Engineer: The target is a Streptomyces 3-keto-disaccharide hydrolase domain-containing protein: MPTPSRRGGPAGSTTGACWATSGGVLSETCGGAGGNKSIAGSTGWTDYRLAGDVRIDSGAQAGFVVRASDPGQGADALDGYYIGVSSRRIVLGEQNGAWKELAQTAVPGGLATGRWYHLTVKAVGCALTVTGRPSGSPAPPTGFTYQDPDCSFTRGAIGVRDQAGTASWRHLTVTGSG

The starting antibody Fv, numbered sequentially along each chain: VH: QVQLQESGAEVMKPGASVKISCKATGYDITNFAMEWVKQRPGHGLEWIGEIDPRKGYTYYNEKFKGKATFTADTSSNTAYMQLSSLTSEDSAVYYCARHENDSFYWGQGTTLTVSS VL: DIELTQSPATLSVTPGDSVSLSCRASQSVDFYLHWYQQKSHESPRLLIKYASILASGIPSRFSGSGSGTDFTLSINSVETEDFGMYFCQQAGSTPYTFGGGTKLEIK

Backbone model:
């Protein structure tokens, strides 16, 4: 028997109006200024690695959510961590109805709209390890490990999210234990 | 609570150099780029450039290349901007700012006066 | 460099009025446009990020709109603490650039 959530839904919930799949690609196509998100898996998952490709189709940034629960309408209406890529940076932050930025790093050479970027995030204990590189590039990935001193989220589902634009994702994989 | 504390006001002679500090508290500067901005009365805001303290990468607005030099000392959680060969055109308020999701979180500013 | 042109240079209003401030970019910056408020003797404070997303702690009477080259900051029912300077900033390409500002002052 599901417990009512504060923002409307358990894992498997999608916010925003325009999600489509075609040829193994998941796309968010309506955009808007806020964060559109789609989460899946189990809110009971603790340590895992999420990897896949993200492409910004228009607008500001897109990426993954991890240790996510309680998704809702609004830019920061999610409990969990967000790992996004923009034209110049990878960003890590936490959401709980508000945004707290935790860390960032430069994307060498930048990232153009319409180009696939391979993004990984590994959540083990209170540490988040993030890497990124252009998909298919032989170059070493960029990234960082962030130790969250608050250990704000210890479990939750995976998902995808964009902000102020539209985006696409493909080849998403989750592996357990860390 | 995040705070950026810049060094105090400076009065300098033309031709000298000055080093402005920006000490961060409430976060580790390794995790965020630091921006530098010039504000003159009546001339608005000009981006000088940025440093990525994790990797030591610096990016300068072409207008300030050769004028400004950025460094960071992660052990003291402090970023620095040196301005060289000072002229009266360098008299301004200088801000450091933490780069935050492509926007800026600003320090209190350092007033520099260059007078003959 | 991308130039940002803000208009008008000065807005004189009575508290309770609603106003719109314009920022026009010389070339597209997509959604990479931020708005800051700067009160006298203070550093700038972020109001709106990515054209329309309200920054944390900013009252809902502030809103932003636009994309590409034309952007608007709106203040619904101006309050006395809102008087000061407003700047737009683009982050679509380096160098980052700022508009010249709009002064919001009491009539």
């Amino acid at each position: 028997m599901p417990t009512p959530s504060r923002r409307g839904g358990p894992a498997g919930s999608t916010t925003g109006a325009c999600w489509a799949t075609s040829g193994g690609v998941l796309s968010e196509t309506c955009g808007g200024a806020g964060g559109n998100k789609s989460i899946a898996g189990s809110t009971g998952w603790t340590d895992y690695r999420l990897a896949g490709d993200v492409r910004i189709d228009s607008g500001a940034q897109a990426g993954f959510v991890v240790r996510a629960s309680d998704p809702g309408q609004g830019a920061d209406a999610l409990d969990g961590y967000y790992i996004g890529v923009s034209s110049r940076r990878i960003v890590l932050g936490e959401q709980n109805g508000a945004w707290k930025e935790l860390a960032q790093t430069a994307v060498p050479g930048g990232l153009a709209t319409g180009r696939w970027y391979h993004l990984t995030v590994k959540a083990v204990g209170c540490a988040l390890t993030v890497t990124g590189r252009p998909s298919g590039s032989p170059a070493p990935p960029t990234g960082f490990t962030y130790q969250d001193p608050d250990c704000s989220f210890t479990r939750g589902a995976i998902g995808v999210r964009d902000q102020a634009g539209t985006a696409s994702w493909r080849h998403l994989t989750v592996t357990g234990s860390g | 609570q995040v705070q950026l504390q810049e060094s105090g006001a400076e009065v300098m002679k033309p031709g000298a150099s000055v080093k402005i500090s920006c000490k961060a508290t409430g976060y580790d500067i390794t995790n965020f780029a630091m921006e530098w901005v010039k504000q003159r009365p009546g001339h608005g805001l000009e981006w000088i450039g940025e440093i990525d303290p994790r990797k030591g990468y610096t990016y300068y607005n072409e207008k300030f290349k050769g004028k400004a030099t950025f460094t960071a000392d992660t052990s003291s959680n402090t970023a620095y901007m040196q301005l060289s060969s000072l002229t009266s055109e360098d008299s301004a308020v200088y801000y450091c700012a933490r780069h935050e999701n492509d926007s800026f979180y600003w320090g209190q500013g350092t007033t520099l006066t260059v007078s003959s | 460099d991308i130039e940002l042109t803000q208009s008008p240079a000065t807005l004189s209003v009575t508290p309770g009025d609603s106003v719109s401030l314009s920022c026009r970019a010389s070339q597209s910056v997509d959604f990479y446009l931020h708005w800051y408020q700067q009160k006298s003797h203070e550093s700038p404070r972020l109001l709106i990020k990515y054209a329309s997303i309200l920054a944390s702690g900013i009252p809902s009477r502030f809103s932003g709109s636009g994309s590409g080259t034309d952007f608007t900051l709106s203040i619904n029912s101006v309050e006395t603490e809102d008087f000061g300077m407003y700047f737009c900033q683009q982050a679509g390409s380096t160098p980052y650039t700022f508009g010249g500002g709009t002064k919001l002052e009491i009539k």

Analyst: All structures and binding effects here are a model's predictions, not measurements.

Engineer: Up, down or flat: binding after heavy Glu50Leu + light Tyr32Phe + light Ser52Asp + light Ile53Lys?

Analyst: Predicted down, in a different pose. Heavy Leu50 cannot keep the salt bridges to target Arg88 and Arg89, and light Phe32 lacks the hydroxyl that bonded to target Ala60's backbone. The lost charge pairing is a plausible cause.

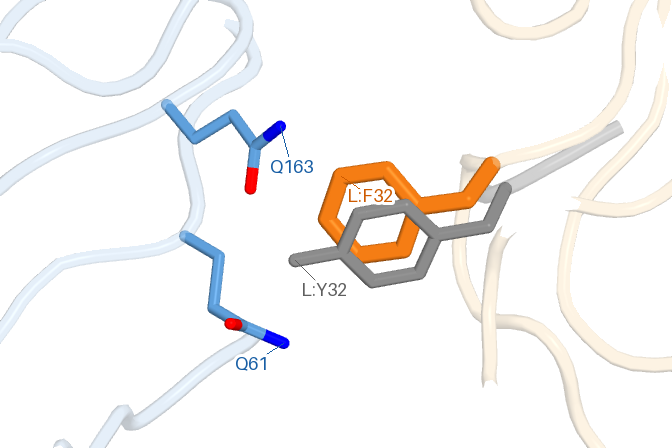
Light Tyr32Phe near target Gln61 and Gln163, old binder overlaid on the new pose, with old side chains gray, new orange and target blue. Throughout, dashed lines are the polar contacts of just the one model drawn; the text follows the consensus of the predictions, so the two can differ.

Engineer: Can I order light Asp30Glu + light Ser52Thr + light Ile53Leu + light Gly92Lys without worrying about losing binding?

Analyst: Predicted binding improves, making this the running best. The longer light Glu30 reaches target Gly59's backbone, which may help. Light Thr52 and Leu53 only graze the target, and light Lys92 makes no lasting contact.

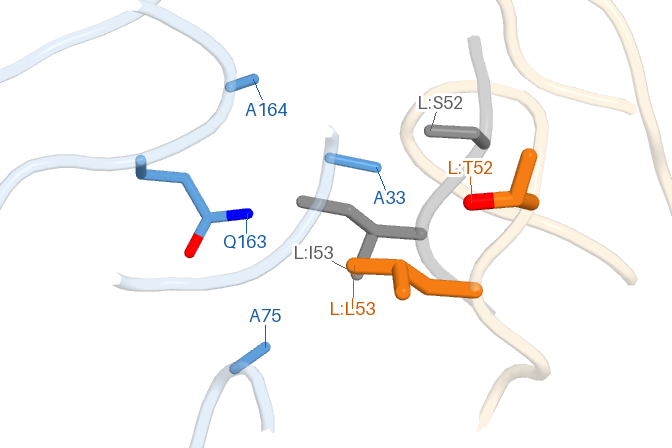
Light Ile53Leu and Ser52Thr near target Ala33, Ala75 and Gln163.

Engineer: Does heavy Glu35Val + heavy Glu50Lys + heavy Tyr59Val + light Tyr50Arg reduce binding?

Analyst: Yes, sharply in the prediction, leaving no reliable pose. Heavy Lys50 puts a positive charge where glutamate paired with two target arginines, so repulsion is plausible.

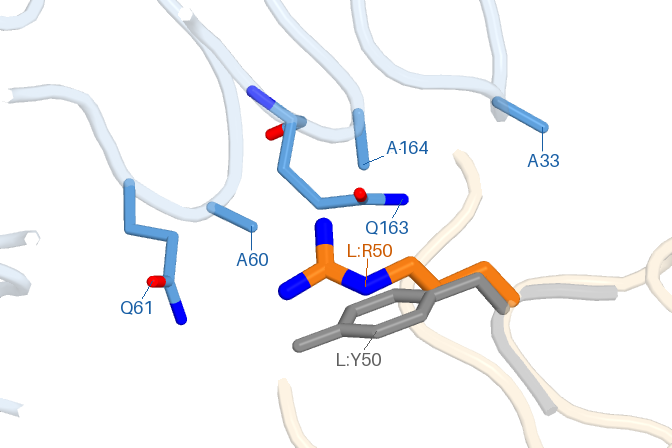
Light Tyr50Arg overlaid on the earlier pose, near target Ala60, Gln61 and Gln163.

Engineer: Determine whether binding rises after heavy Asn31Ile + heavy Asp52Leu + heavy His99Trp + light Tyr96Trp.

Analyst: No, predicted binding falls steeply, and placement is uncertain. Heavy Asp52 bonded to target Ala106's backbone, which leucine's side chain cannot do. Tryptophan may also be too bulky where heavy His99 met target Arg89.

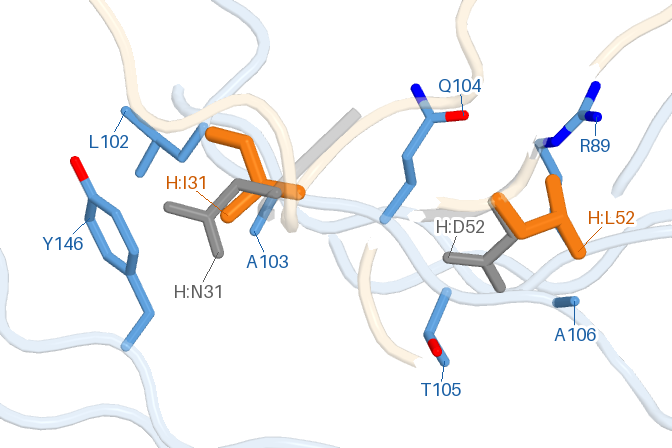
Heavy Asn31Ile and Asp52Leu overlaid on the earlier pose, near target Ala103, Gln104 and Ala106.

Engineer: How would heavy Glu50Asp + heavy Asp52Asn + light Phe31Leu change the interaction?

Analyst: It would likely weaken it greatly, with no trustworthy pose. These conservative mutations shorten the acid facing target Arg88 and Arg89, neutralize the one beside target Ala106 and shrink the side chain against target Gly32 and Ala33. Their effects cannot be separated.

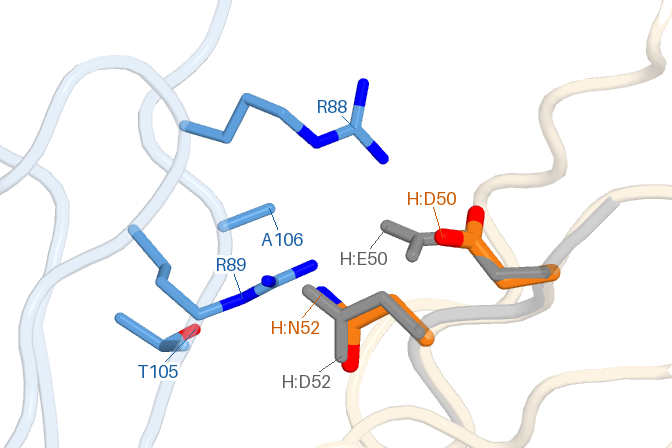
Heavy Asp52Asn and Glu50Asp overlaid on the earlier pose, near target Arg88, Arg89 and Ala106.

Engineer: Describe the binding consequence of heavy Glu50Asp + heavy Arg54Tyr + heavy Asp102Glu + light Tyr96Val.

Analyst: Decline, predicted to be large. Heavy Asp50 keeps both salt bridges, so those alone seem insufficient. Heavy Tyr54 loses arginine's hydrogen bonds to target Gln104 and Thr105, and light Val96 loses touch with the target. Heavy Glu102's new bond to target Ser86 does not compensate.

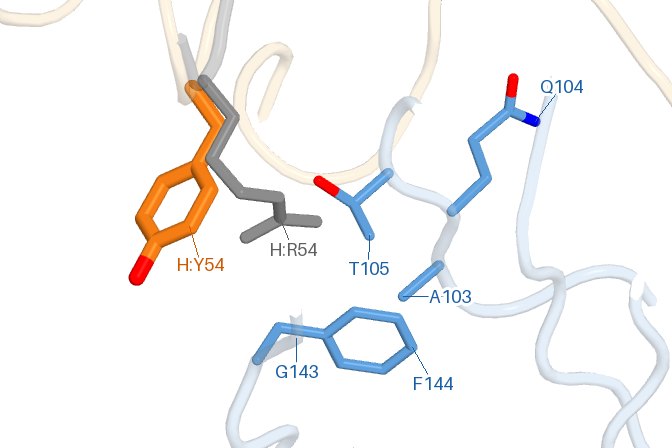
Heavy Arg54Tyr near target Gln104, Thr105 and Phe144.

Engineer: Up, down or flat: binding after heavy His99Asn + heavy Asn101Asp + light Phe31Leu?

Analyst: Up in the prediction, so this becomes the running best. Heavy Asn99 trades histidine's bond to target Arg89 for another to target Gln104, while heavy Asp102 now pairs with that arginine. Heavy Asp101 bonds to target Gln61, despite nearby target Glu101's like charge. Light Leu31 adds contact with target Ala164. The gain may be shared.

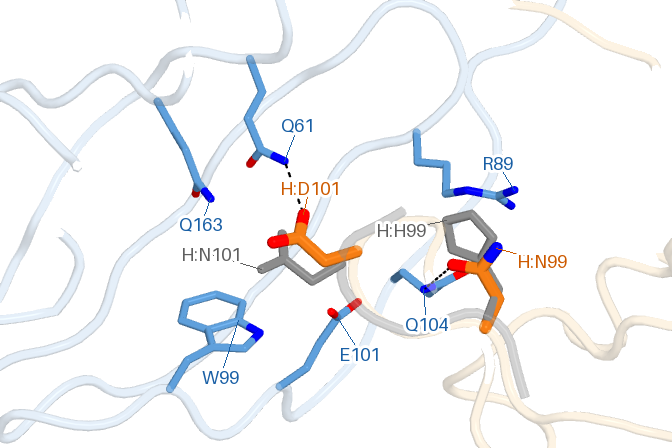
Heavy Asn101Asp and His99Asn near target Gln61, Arg89, Glu101 and Gln104.

Engineer: Can I order heavy Thr30Ile + heavy Arg54Gln + heavy Asp101Glu + heavy Asp102Phe without risking binding?

Analyst: No, predicted binding drops. Heavy Phe102 rests against target Arg89 but cannot form a salt bridge. Heavy Glu101 loses the bond to target Gln61, and heavy Gln54 keeps only the one to target Thr105. These polar losses probably outweigh the new packing.

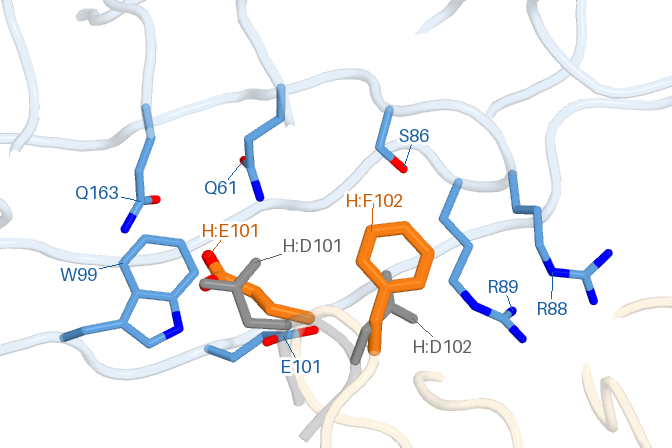
Heavy Asp101Glu and Asp102Phe near target Gln61, Arg89 and Trp99.

Engineer: Does heavy Glu50Gly + heavy Arg54Lys + heavy Tyr57His + light Tyr50His reduce binding?

Analyst: Yes, predicted binding falls heavily, with no settled pose. Glycine removes the acid facing the target arginines, and lysine offers fewer hydrogen-bonding options than heavy Arg54. The smaller histidines may also cover target Ala106, Ala60 and Ala164 less well.

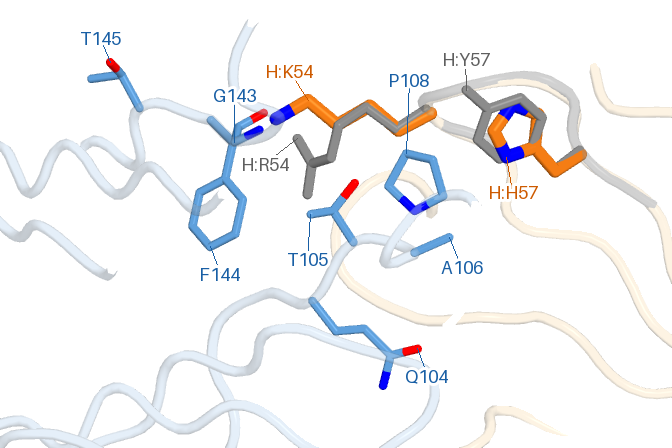
Heavy Arg54Lys and Tyr57His overlaid on the earlier pose, near target Thr105, Ala106 and Phe144.

Engineer: Determine whether binding rises after heavy Ala33Gln + heavy Arg54Tyr + heavy Lys55Val + heavy Asn99Glu.

Analyst: No, it is expected to fall a long way, and the pose is unreliable. Heavy Ala33, Arg54 and Asn99 all hydrogen-bonded to target Gln104, so changing them together may disrupt that cluster.

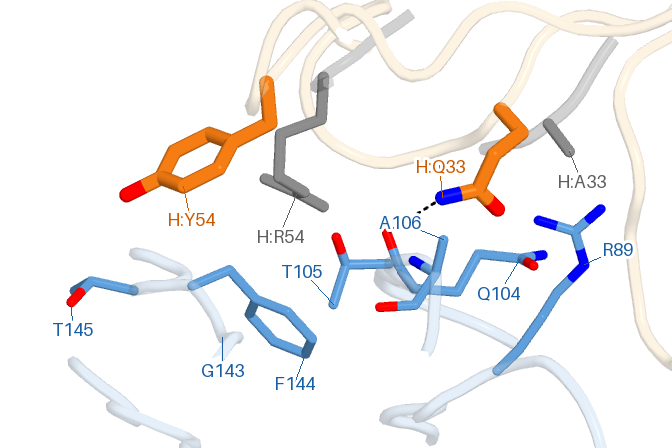
Heavy Arg54Tyr and Ala33Gln near target Gln104, Thr105 and Phe144.

Engineer: How would heavy Tyr59Asn + heavy Glu100Thr + light Tyr50Leu + light Leu53Lys change the interaction?

Analyst: The model expects it to weaken greatly. Heavy Thr100 replaces a like-charge encounter with a hydrogen bond to target Glu101, but light Leu50 loses tyrosine's packing on target Ala60 and Ala164. The pose shifts, breaking heavy-chain bonds to target Arg88, Gln104 and Ala106.

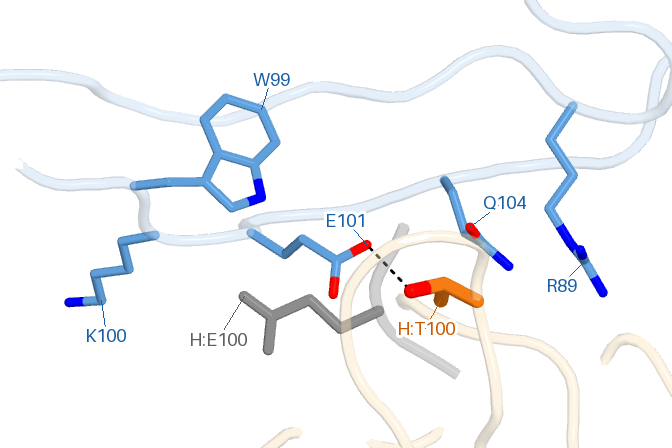
Heavy Glu100Thr near target Glu101 and Gln104.

Engineer: What follows from heavy Asn31Tyr + heavy Glu100Arg?

Analyst: Decline, a large one in the prediction, without a dependable pose. Arginine ought to suit target Glu101, so charge does not explain this. Tyrosine may crowd the spot where heavy Asn31 lay against target Ala103 and Tyr146.

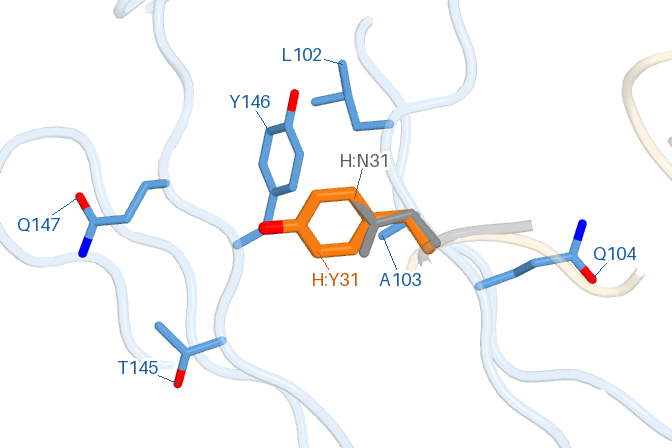
Heavy Asn31Tyr near target Ala103, Gln104 and Tyr146.

Engineer: Up, down or flat: heavy Phe32Ile + heavy Ala33Gly + light Glu30Pro + light Leu53Trp?

Analyst: Far down, as modelled, with uncertain placement. Heavy Phe32 lay along the target strand from Glu101 to Gln104. Isoleucine may cover it poorly, and glycine may loosen the neighboring backbone that bonded to target Gln104.

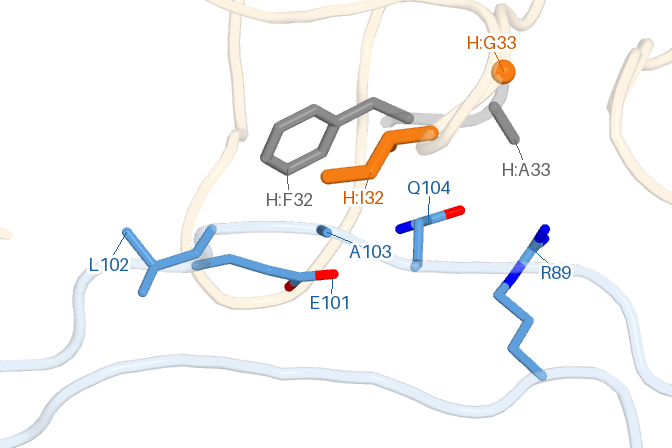
Heavy Phe32Ile and Ala33Gly overlaid on the earlier pose, near target Glu101 through Gln104.

Engineer: Can I order heavy Glu100Lys + light Tyr32Trp without losing binding?

Analyst: Predicted binding holds about steady, and the running best stays. Heavy Lys100 removes a like charge but only brushes target Glu101. Light Trp32 keeps packing on target Ala60 while losing the bonds to the target backbone. Small gains and losses may cancel.

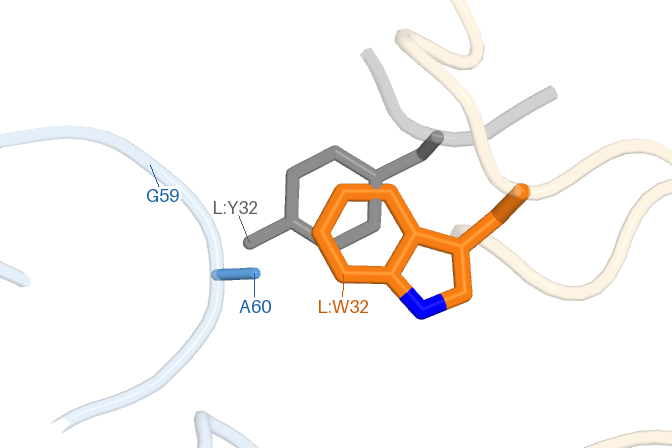
Light Tyr32Trp near target Gly59 and Ala60.

Engineer: Does light Tyr32Ile + light Thr52Ser reduce binding?

Analyst: No, predicted binding increases, and both mutations are kept. Light Ile32 packs on target Gly59 and Ala60 without tyrosine's hydrogen bonds, suggesting those are dispensable. Light Ser52, the starting residue, still just grazes target Ala33. Nearby, light Tyr50 gains a bond to target Gln61 and light Leu53 settles against target Ala33, which may explain the gain.

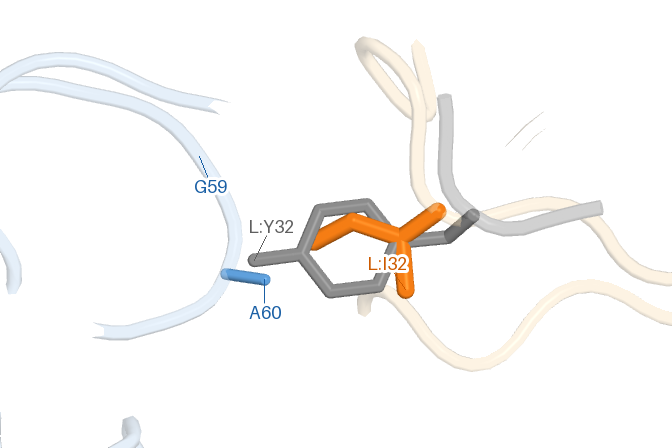
Light Tyr32Ile near target Gly59 and Ala60.

Engineer: Which design is best overall?

Analyst: This last variant, predicted to be far better than the start, with a confidently modelled interface. It carries heavy His99Asn + heavy Asn101Asp + light Asp30Glu + light Phe31Leu + light Tyr32Ile + light Ile53Leu + light Gly92Lys: VH: QVQLQESGAEVMKPGASVKISCKATGYDITNFAMEWVKQRPGHGLEWIGEIDPRKGYTYYNEKFKGKATFTADTSSNTAYMQLSSLTSEDSAVYYCARNEDDSFYWGQGTTLTVSS VL: DIELTQSPATLSVTPGDSVSLSCRASQSVELILHWYQQKSHESPRLLIKYASLLASGIPSRFSGSGSGTDFTLSINSVETEDFGMYFCQQAKSTPYTFGGGTKLEIK

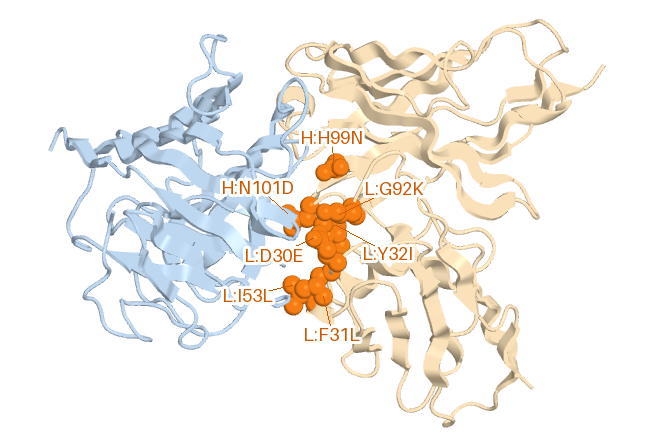
The final complex, target pale blue and binder pale orange, with side chains that differ from the start as orange spheres.

Engineer: What does this target want from a binder?

Analyst: The predictions favor acids at heavy 50 and 102 facing target Arg88 and Arg89, supported by light Tyr96. Along the target strand from Glu101 to Ala106, they favor aromatic packing from heavy Phe32 and Tyr57, and hydrogen bonds from heavy Asn31, Ala33, Asp52, Arg54 and Asn99. Target Gln61 suits polar partners, heavy Asp101 and light Tyr50. The target's glycine- and alanine-rich patch suits aliphatic side chains at light 31, 32 and 53, with light Glu30 reaching its backbone.

They disfavor replacing heavy Glu50, heavy Arg54 or light Tyr50, or adding bulk beside target Gln104, and show no gain from a positive charge at heavy 100. Since every variant combines mutations, these preferences remain inferences.